Q: The target is cystatin-B from a cyprinoid fish: MPGGFTSVRPVTPEVTNICLKVKSDIEEKAGTNFEVYTPLSFASQVVQGTNYRVKVNVGGDACVHAMIFEALPVYGGKLTVTRVQYPKSLCDPLIRF

The starting design is a 63-residue minibinder: MKKKTVKKLIKEIKEVFEEAAKNKDLEFLEAFYEQIYKDYGKHPELKKKMKKYFLRFLKILKQ

Structure prediction before any mutation:
């Protein structure tokens, strides 16, 4: 559906790299540093740029859900972490913020 | 780590491997295995299952 988020999918190389690039920004909003940081799944929404909702396992049952905006290439593809939910459980669905 | 949590985590990791194999993306399959080995390699049961699925999907990818 135009303007909506996709279904949840396993991470791709691109989404994994995005999660890794913004790790420190996610940690800042979460208020802690993560020793375990394994991107697992995402949903995306095409806007003027792309919003990603991502699920990252941070050890055991603990996960982070984050919203990351990727700007269009004309703006350098800048990444902004717009929201972080922590702690989340592994079984918590990756849905609306 | 609870048995239920280990099972769910293995399932999600398996799905990442499966997607990489479907896309014939050897580089990502190997990179992801390296990441999860780093993150979970000290958990014996998880390490064993991750290696099992990695080798399975590596074989599928090369067919």
């Amino acid at each position: 559906m135009p303007g909506g988020f996709t279904s949840v999918r396993p991470v791709t190389p691109e989404v994994t790299n995005i999660c890794l690039k913004v790790k420190s920004d996610i940690e800042e909003k979460a208020g802690t540093n993560f020793e375990v940081y394994t991107p697992l799944s995402f949903a995306s929404q095409v806007v003027q740029g792309t919003n990603y909702r991502v699920k990252v396992n941070v050890g055991g049952d603990a996960c982070v859900h984050a919203m990351i905006f990727e700007a269009l290439p004309v703006y350098g593809g800048k990444l902004t972490v717009t929201r972080v939910q922590y702690p989340k459980s592994l079984c918590d669905p990756l849905i609306r913020f | 780590m609870k048995k239920k949590t280990v099972k769910k985590l293995i399932k999600e990791i398996k799905e990442v491997f499966e997607e990489a194999a479907k896309n014939k993306d050897l580089e990502f399959l190997e990179a992801f295995y390296e990441q999860i080995y780093k993150d979970y390699g000290k958990h014996p049961e998880l390490k064993k299952k991750m290696k099992k699925y990695f080798l399975r999907f590596l074989k599928i990818l090369k067919q």

Where do they meet?

A: The site spans the target's strand residues T38 to S41, K55 and N57, helix residues P13 and T16, and loops including P10 to T12, E35 to Y37, G60, D61, L90 and C91. The binder faces it with its first two helices. All structures and binding outcomes here come from computation, and none is a measurement.

Q: The first round makes F32Y and E45K in the binder. F32 rests against target T38, while E45 has no lasting contact. Is the predicted effect on affinity enhancing, neutral or detrimental?

A: Enhancing, and both mutations carry forward. Y32 packs against target V11 and hydrogen-bonds to the P39 backbone, and binder D39 gains a bond to target Y37's backbone. K45 stays off the interface, so the added hydroxyl is the likelier cause, though it is not isolated.

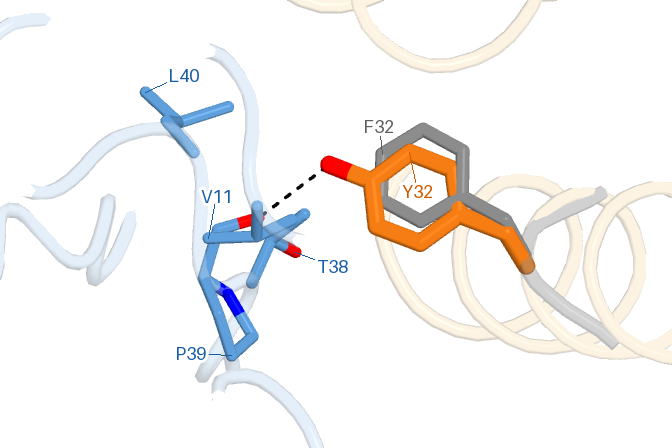
F32Y beside target V11, T38, P39 and L40, with the old side chain gray, the new one orange and target residues blue. Only one of the repeated predictions is pictured each time, with dashes for its possible hydrogen bonds; the description keeps to bonds found in a majority of the models.

Q: Next come E15D, D39N and L55K. E15 grazes target P10, D39 touches V36 and hydrogen-bonds to Y37 and T38, and L55 has no stable contact. Does the variant gain or lose predicted affinity?

A: Neither, so it is set aside. D15 settles against target P10, while N39 keeps V36 and T38 but drops the Y37 bond, perhaps an even trade. The binder's new K55 stays off the interface.

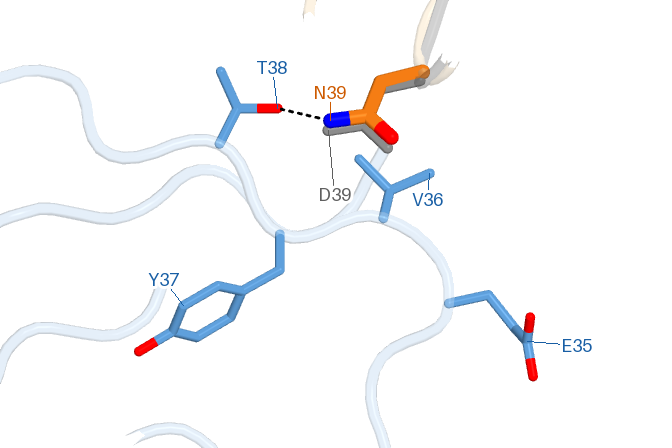
D39N with target E35, V36, Y37 and T38.

Q: E15D and D39N return, now with T5A. T5 touches target D61 and hydrogen-bonds to it. Does this variant lose predicted affinity?

A: No, it gains, and all three are kept. D15 and N39 behave as before, and A5 still touches target D61. Binder K4 and K8 now reach target C91, and binder E12 bonds to target S41. The smaller alanine may let the first helix sit closer, although leaving out L55K could also matter.

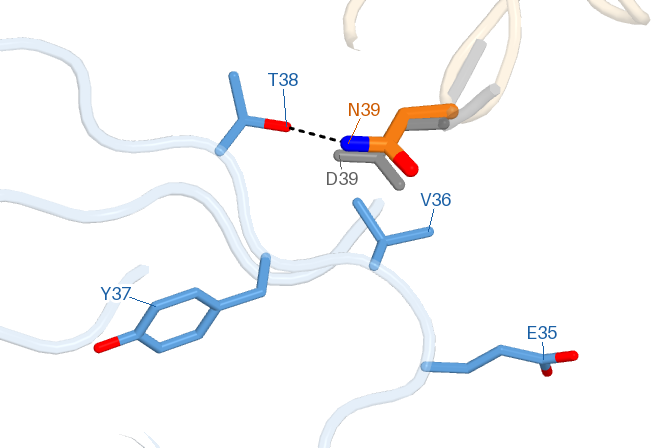
D39N alongside target E35 through T38.

Q: Take A5I, E12L and F28A. A5 touches target D61; E12 touches L40, bonds to S41 and forms a salt bridge with K55; F28 covers V11, T12, P13 and T16. How would you classify the predicted effect?

A: Strongly detrimental, with no reliable bound arrangement. Removing a charge pair and a broad aromatic contact together probably costs too much.

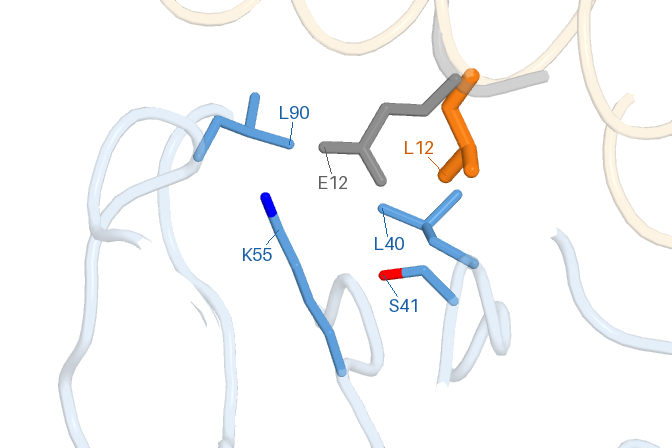
E12L overlaid on the earlier pose, with target L40, S41, K55 and L90.

Q: Now E19R and Y40R. E19 lies against target P10, and Y40 packs on V36 and T38 while hydrogen-bonding to T38 and N57. Is affinity predicted to rise or fall?

A: It falls. R19 bonds to the target's P10 backbone but brings its positive charge near R9, and R40 only brushes V36. Repulsion and the loss of tyrosine's contacts could both contribute.

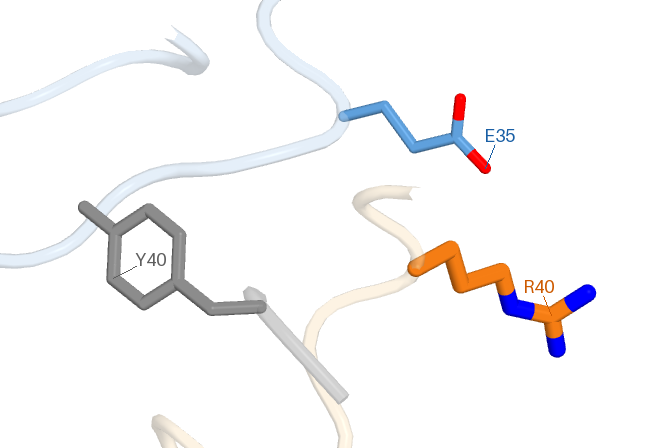
Y40R near target E35, with the old binder overlaid on the new pose.

Q: With M1H, K4M and L9I, is predicted affinity lost? M1 touches target G60, K4 touches C91, and L9 nestles among L40, N57 and L90.

A: Yes, heavily, and the binder cannot be placed with confidence. Isoleucine branches nearer the backbone and suits helices less well than leucine, but any of the three could be responsible.

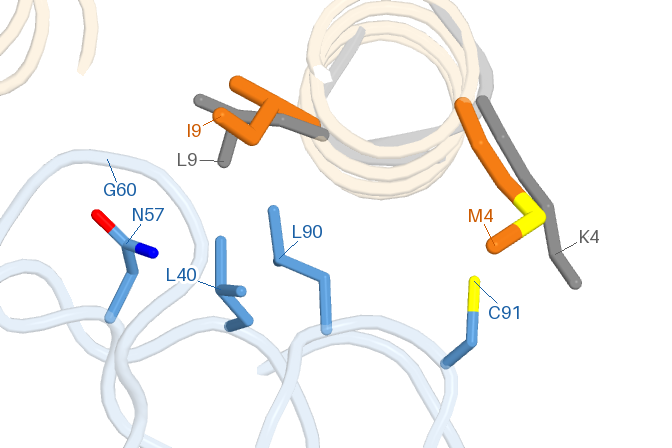
L9I and K4M overlaid on the earlier pose, with target L40, N57, G60, L90 and C91.

Q: M1I, L9Q and F28V change the residues facing target G60, the L40 and L90 patch, and the V11 to T16 stretch. Is the prediction enhancing, neutral or detrimental?

A: Severely detrimental, with no trustworthy pose. Glutamine puts a polar group between leucines and valine covers less than a ring, which plausibly weakens two separate anchors.

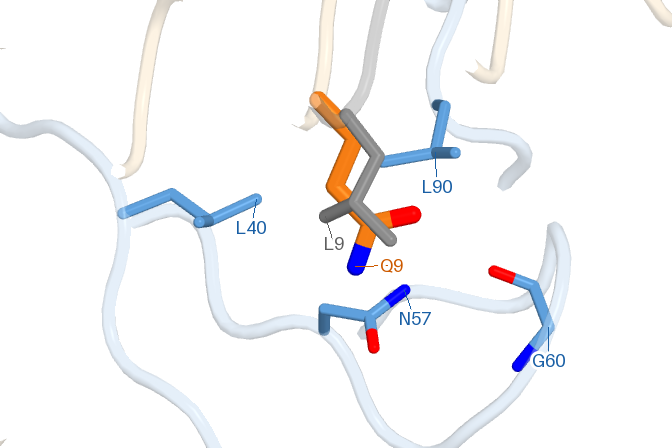
L9Q with target L40, N57, G60 and L90.

Q: Consider V16Y, E19M and F28L. V16 sits on target P10 and V11, E19 on P10, and F28 on V11 to P13 and T16. Gain or loss in predicted affinity?

A: A large loss, and no convincing complex emerges. Tyrosine may be too bulky for valine's place, and leucine may be a poor stand-in for the flat ring.

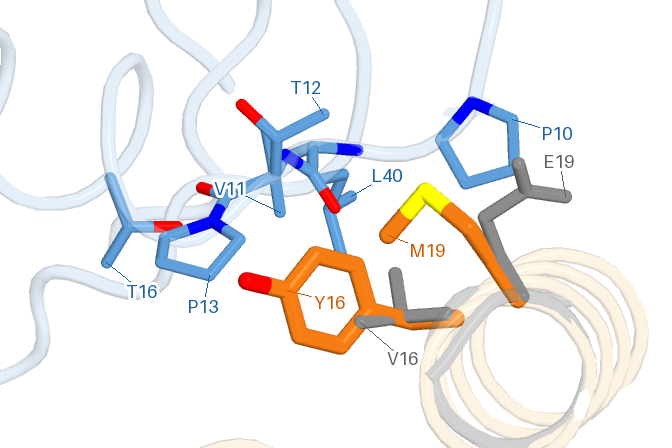
V16Y and E19M overlaid on the earlier pose, with target P10 to P13, T16 and L40.

Q: Then M1Q, K4L and E19L, where the old residues touch target G60, C91 and P10 respectively. Does computed affinity suffer?

A: Yes, it drops. Both leucines keep the old partners, but Q1 lets go of target G60 and binder K8 leaves C91. The start of the binder may be held less firmly.

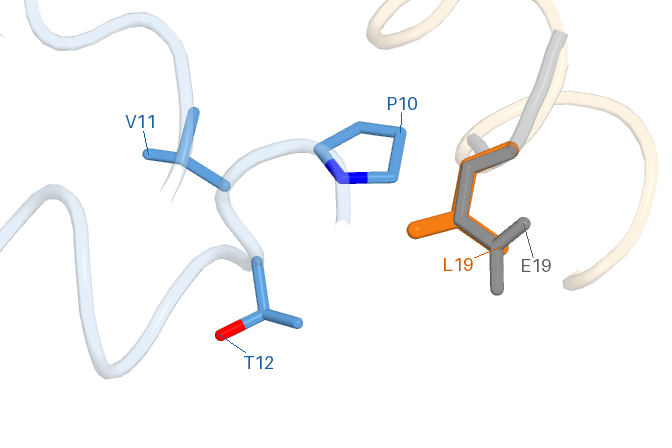
E19L with target P10, V11 and T12.

Q: Classify the predicted effect of K4R, E19I and Y32F. K4 touches target C91, E19 touches P10, and Y32 meets V11 and bonds to the P39 backbone.

A: Detrimental. R4 and I19 keep their partners, but F32 merely skims target T38 and P39, and binder F28 slips off target T16. Together with the first round, this suggests the tyrosine hydroxyl matters.

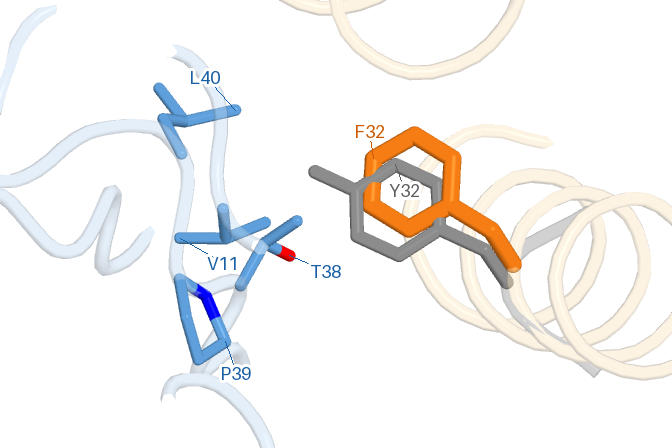
Y32F with target V11, T38, P39 and L40.

Q: What about A5I, E19Y and F28Y? The old residues contact target D61, P10, and the V11 to T16 stretch respectively. Does modelled affinity go up or down?

A: It stays about level, and none is kept. I5 still touches target D61, Y19 moves to T12 and P13, and Y28 hydrogen-bonds to T16 and the V11 and T12 backbone. Binder N39 regains target Y37, but binder K4 loses C91, and E12 loses its S41 bond and K55 packing. The gains and losses may cancel.

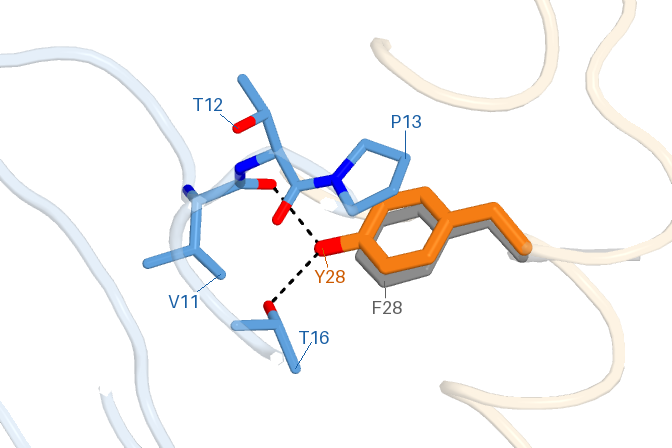
F28Y with target V11, T12, P13 and T16.

Q: A5F, L9E and Y40R replace residues touching target D61, the L40 and L90 patch, and V36, T38 and N57. Is affinity expected to drop?

A: Yes, sharply, leaving no dependable pose. Burying a carboxylate among leucines is probably costly, and the tyrosine's hydrogen-bonding ring is gone as well.

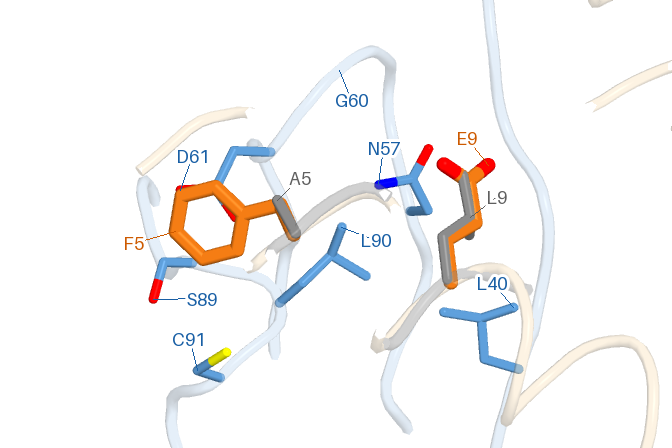
L9E and A5F overlaid on the earlier pose, with target L40, N57, G60, D61 and S89 to C91.

Q: This round pairs I13W with F28Y. I13 only grazes target L40, and F28 covers V11 to P13 and T16. Which class does the prediction fall in?

A: Strongly detrimental, without a credible bound structure. F28Y was tolerated earlier, so suspicion falls on tryptophan, which may crowd the interface or the binder's own core.

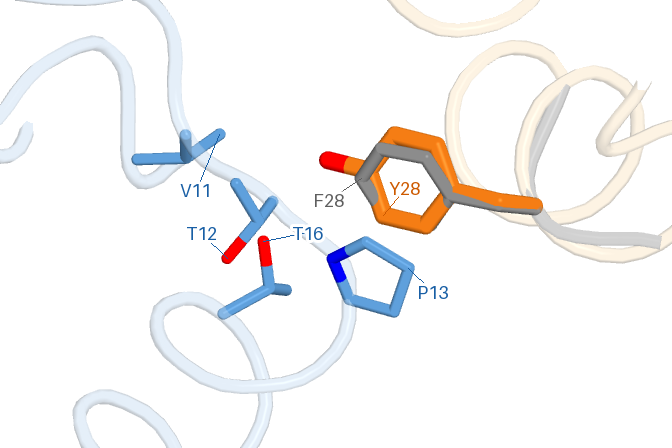
F28Y overlaid on the earlier pose, with target V11, T12, P13 and T16.

Q: Do M1K, A5E and E19F gain or lose predicted affinity? The old side chains touch target G60, D61 and P10 respectively.

A: They lose a great deal. K1 has no lasting contact, F19 shifts to target T12, and E5 presses its negative charge against target D61. That repulsion is a likely contributor.

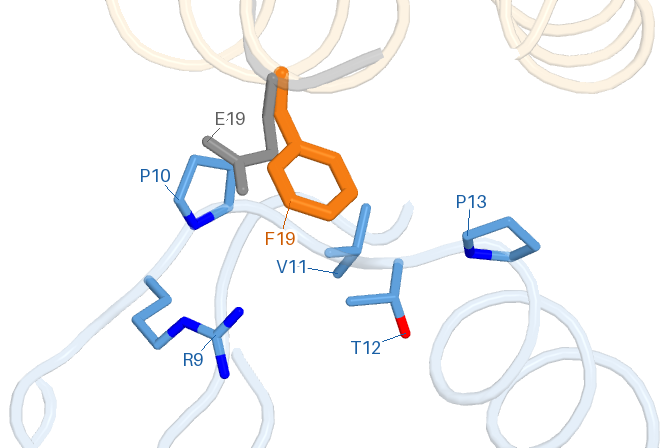
E19F with target R9 through P13.

Q: Now K8L, E19M and Y40L. K8 touches target L90 and C91, near the like-charged K55; E19 touches P10; Y40 engages V36, T38 and N57. Is there a predicted loss?

A: Yes, a large one, and the binder sits differently. L8 lands on target P93 and I95, M19 on R9 and P10, and L40 just reaches C91. Losing the tyrosine's hydrogen bonds may help unseat it.

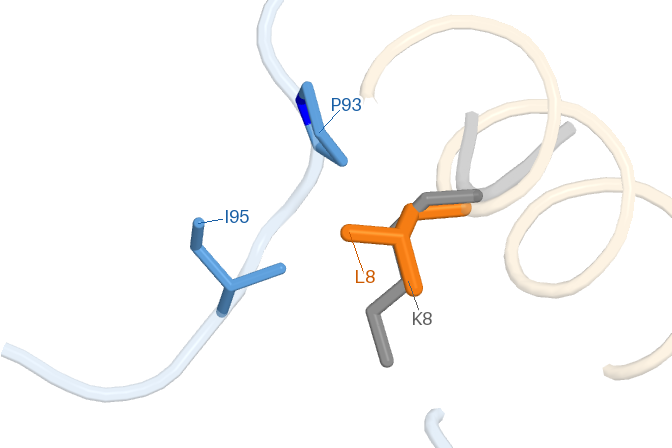
K8L with target P93 and I95, the old binder overlaid on the new pose.

Q: Classify the prediction for L9I, E12I and F17Y. L9 touches target L40, N57 and L90; E12 engages L40, S41 and K55; F17 has no persistent target contact.

A: Strongly detrimental. I9 keeps all of leucine's partners, but I12 retains only target L40, and binder E19 leaves P10. The missing salt bridge and hydrogen bond are the clearest suspects, though Y17, still off the interface, could disturb the fold.

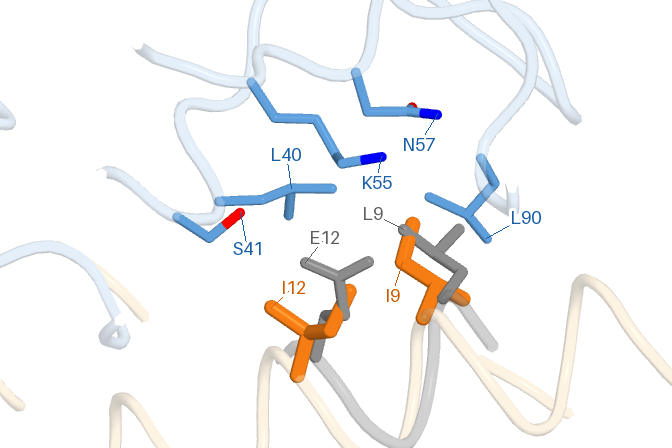
L9I and E12I with target L40, S41, K55, N57 and L90.

Q: Next are K8V, E19S and Q35M. K8 touches target L90 and C91 near K55, E19 touches P10, and Q35 brushes Y37. Is predicted affinity gained or lost?

A: Gained, and this becomes the best design so far. V8 packs against target L90 without repelling K55, M35 lies across T38 and P39, and binder A5 also reaches L90. S19 hardly meets P10. Less repulsion and more nonpolar packing probably share the credit.

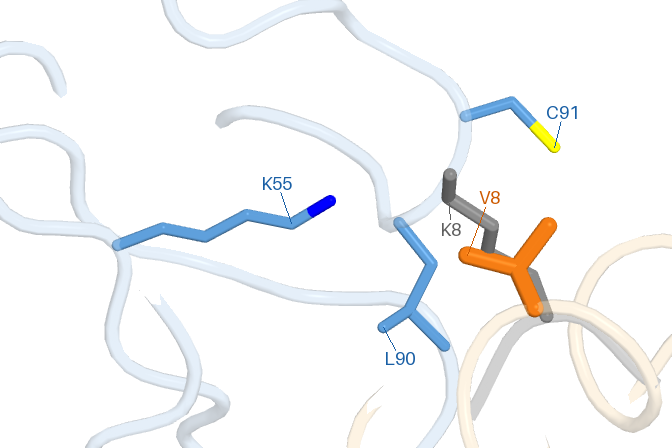
K8V with target K55, L90 and C91.

Q: Take A5S, E12K and Y40W. A5 touches target D61 and L90, E12 engages L40, S41 and K55, and Y40 engages V36, T38 and N57. Does predicted affinity decline?

A: Yes. S5 hydrogen-bonds to target D61, but K12 only packs on L40 and L90, and W40 has no stable contact. Smaller contacts shift both ways elsewhere. The lost salt bridge and tyrosine bonds probably outweigh serine's new bond.

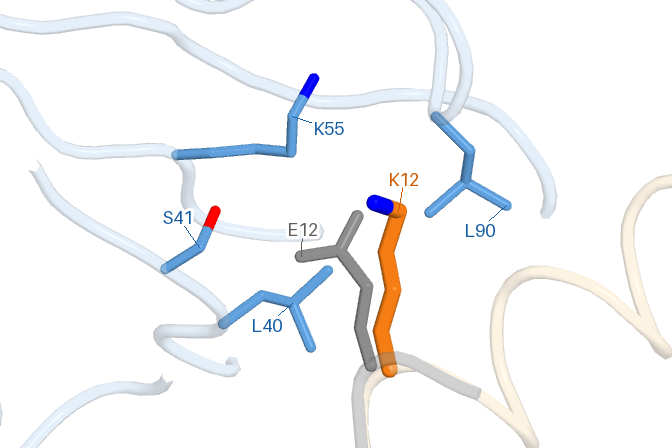
E12K with target L40, S41, K55 and L90.

Q: Which design comes out best overall?

A: The one carrying T5A, K8V, E15D, E19S, F32Y, Q35M, D39N and E45K: MKKKAVKVLIKEIKDVFESAAKNKDLEFLEAYYEMIYKNYGKHPKLKKKMKKYFLRFLKILKQ

It is predicted to bind far better than the start, with a confidently modelled interface.

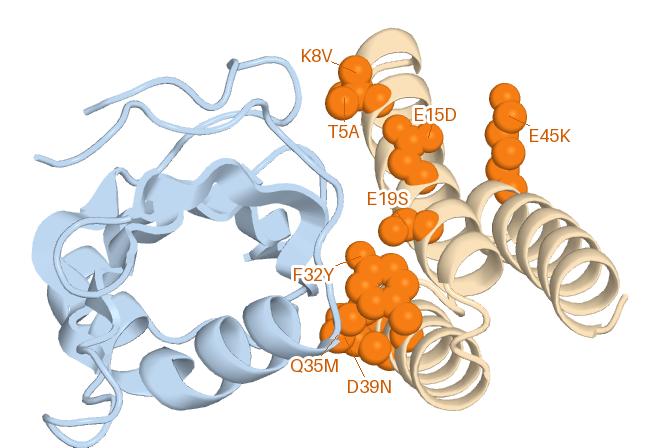
The final complex, with the target pale blue, the binder pale orange and side chains that differ from the start as orange spheres.

Q: So what does this target want from a binder?

A: On the first helix, the predictions favor compact nonpolar side chains, A5, V8 and L9, around target L90, with V16 against P10 and V11. They favor glutamate at binder position 12 to pair with target K55 and S41.

On the second helix, they favor an aromatic ring at 28, phenylalanine or perhaps tyrosine, over target P13 and T16. They also favor Y32 bonding to the P39 backbone, M35 across T38 and P39, N39 bonding to T38, and Y40 bonding to T38 and N57.

They disfavor an acid near target D61 and positive charge near target R9 or K55. In the binder, they disfavor polar residues at 9, bulky rings at 13 or 16, small side chains at 28, and replacing E12 or Y40. Since the mutations always came in groups, each of these preferences is an inference.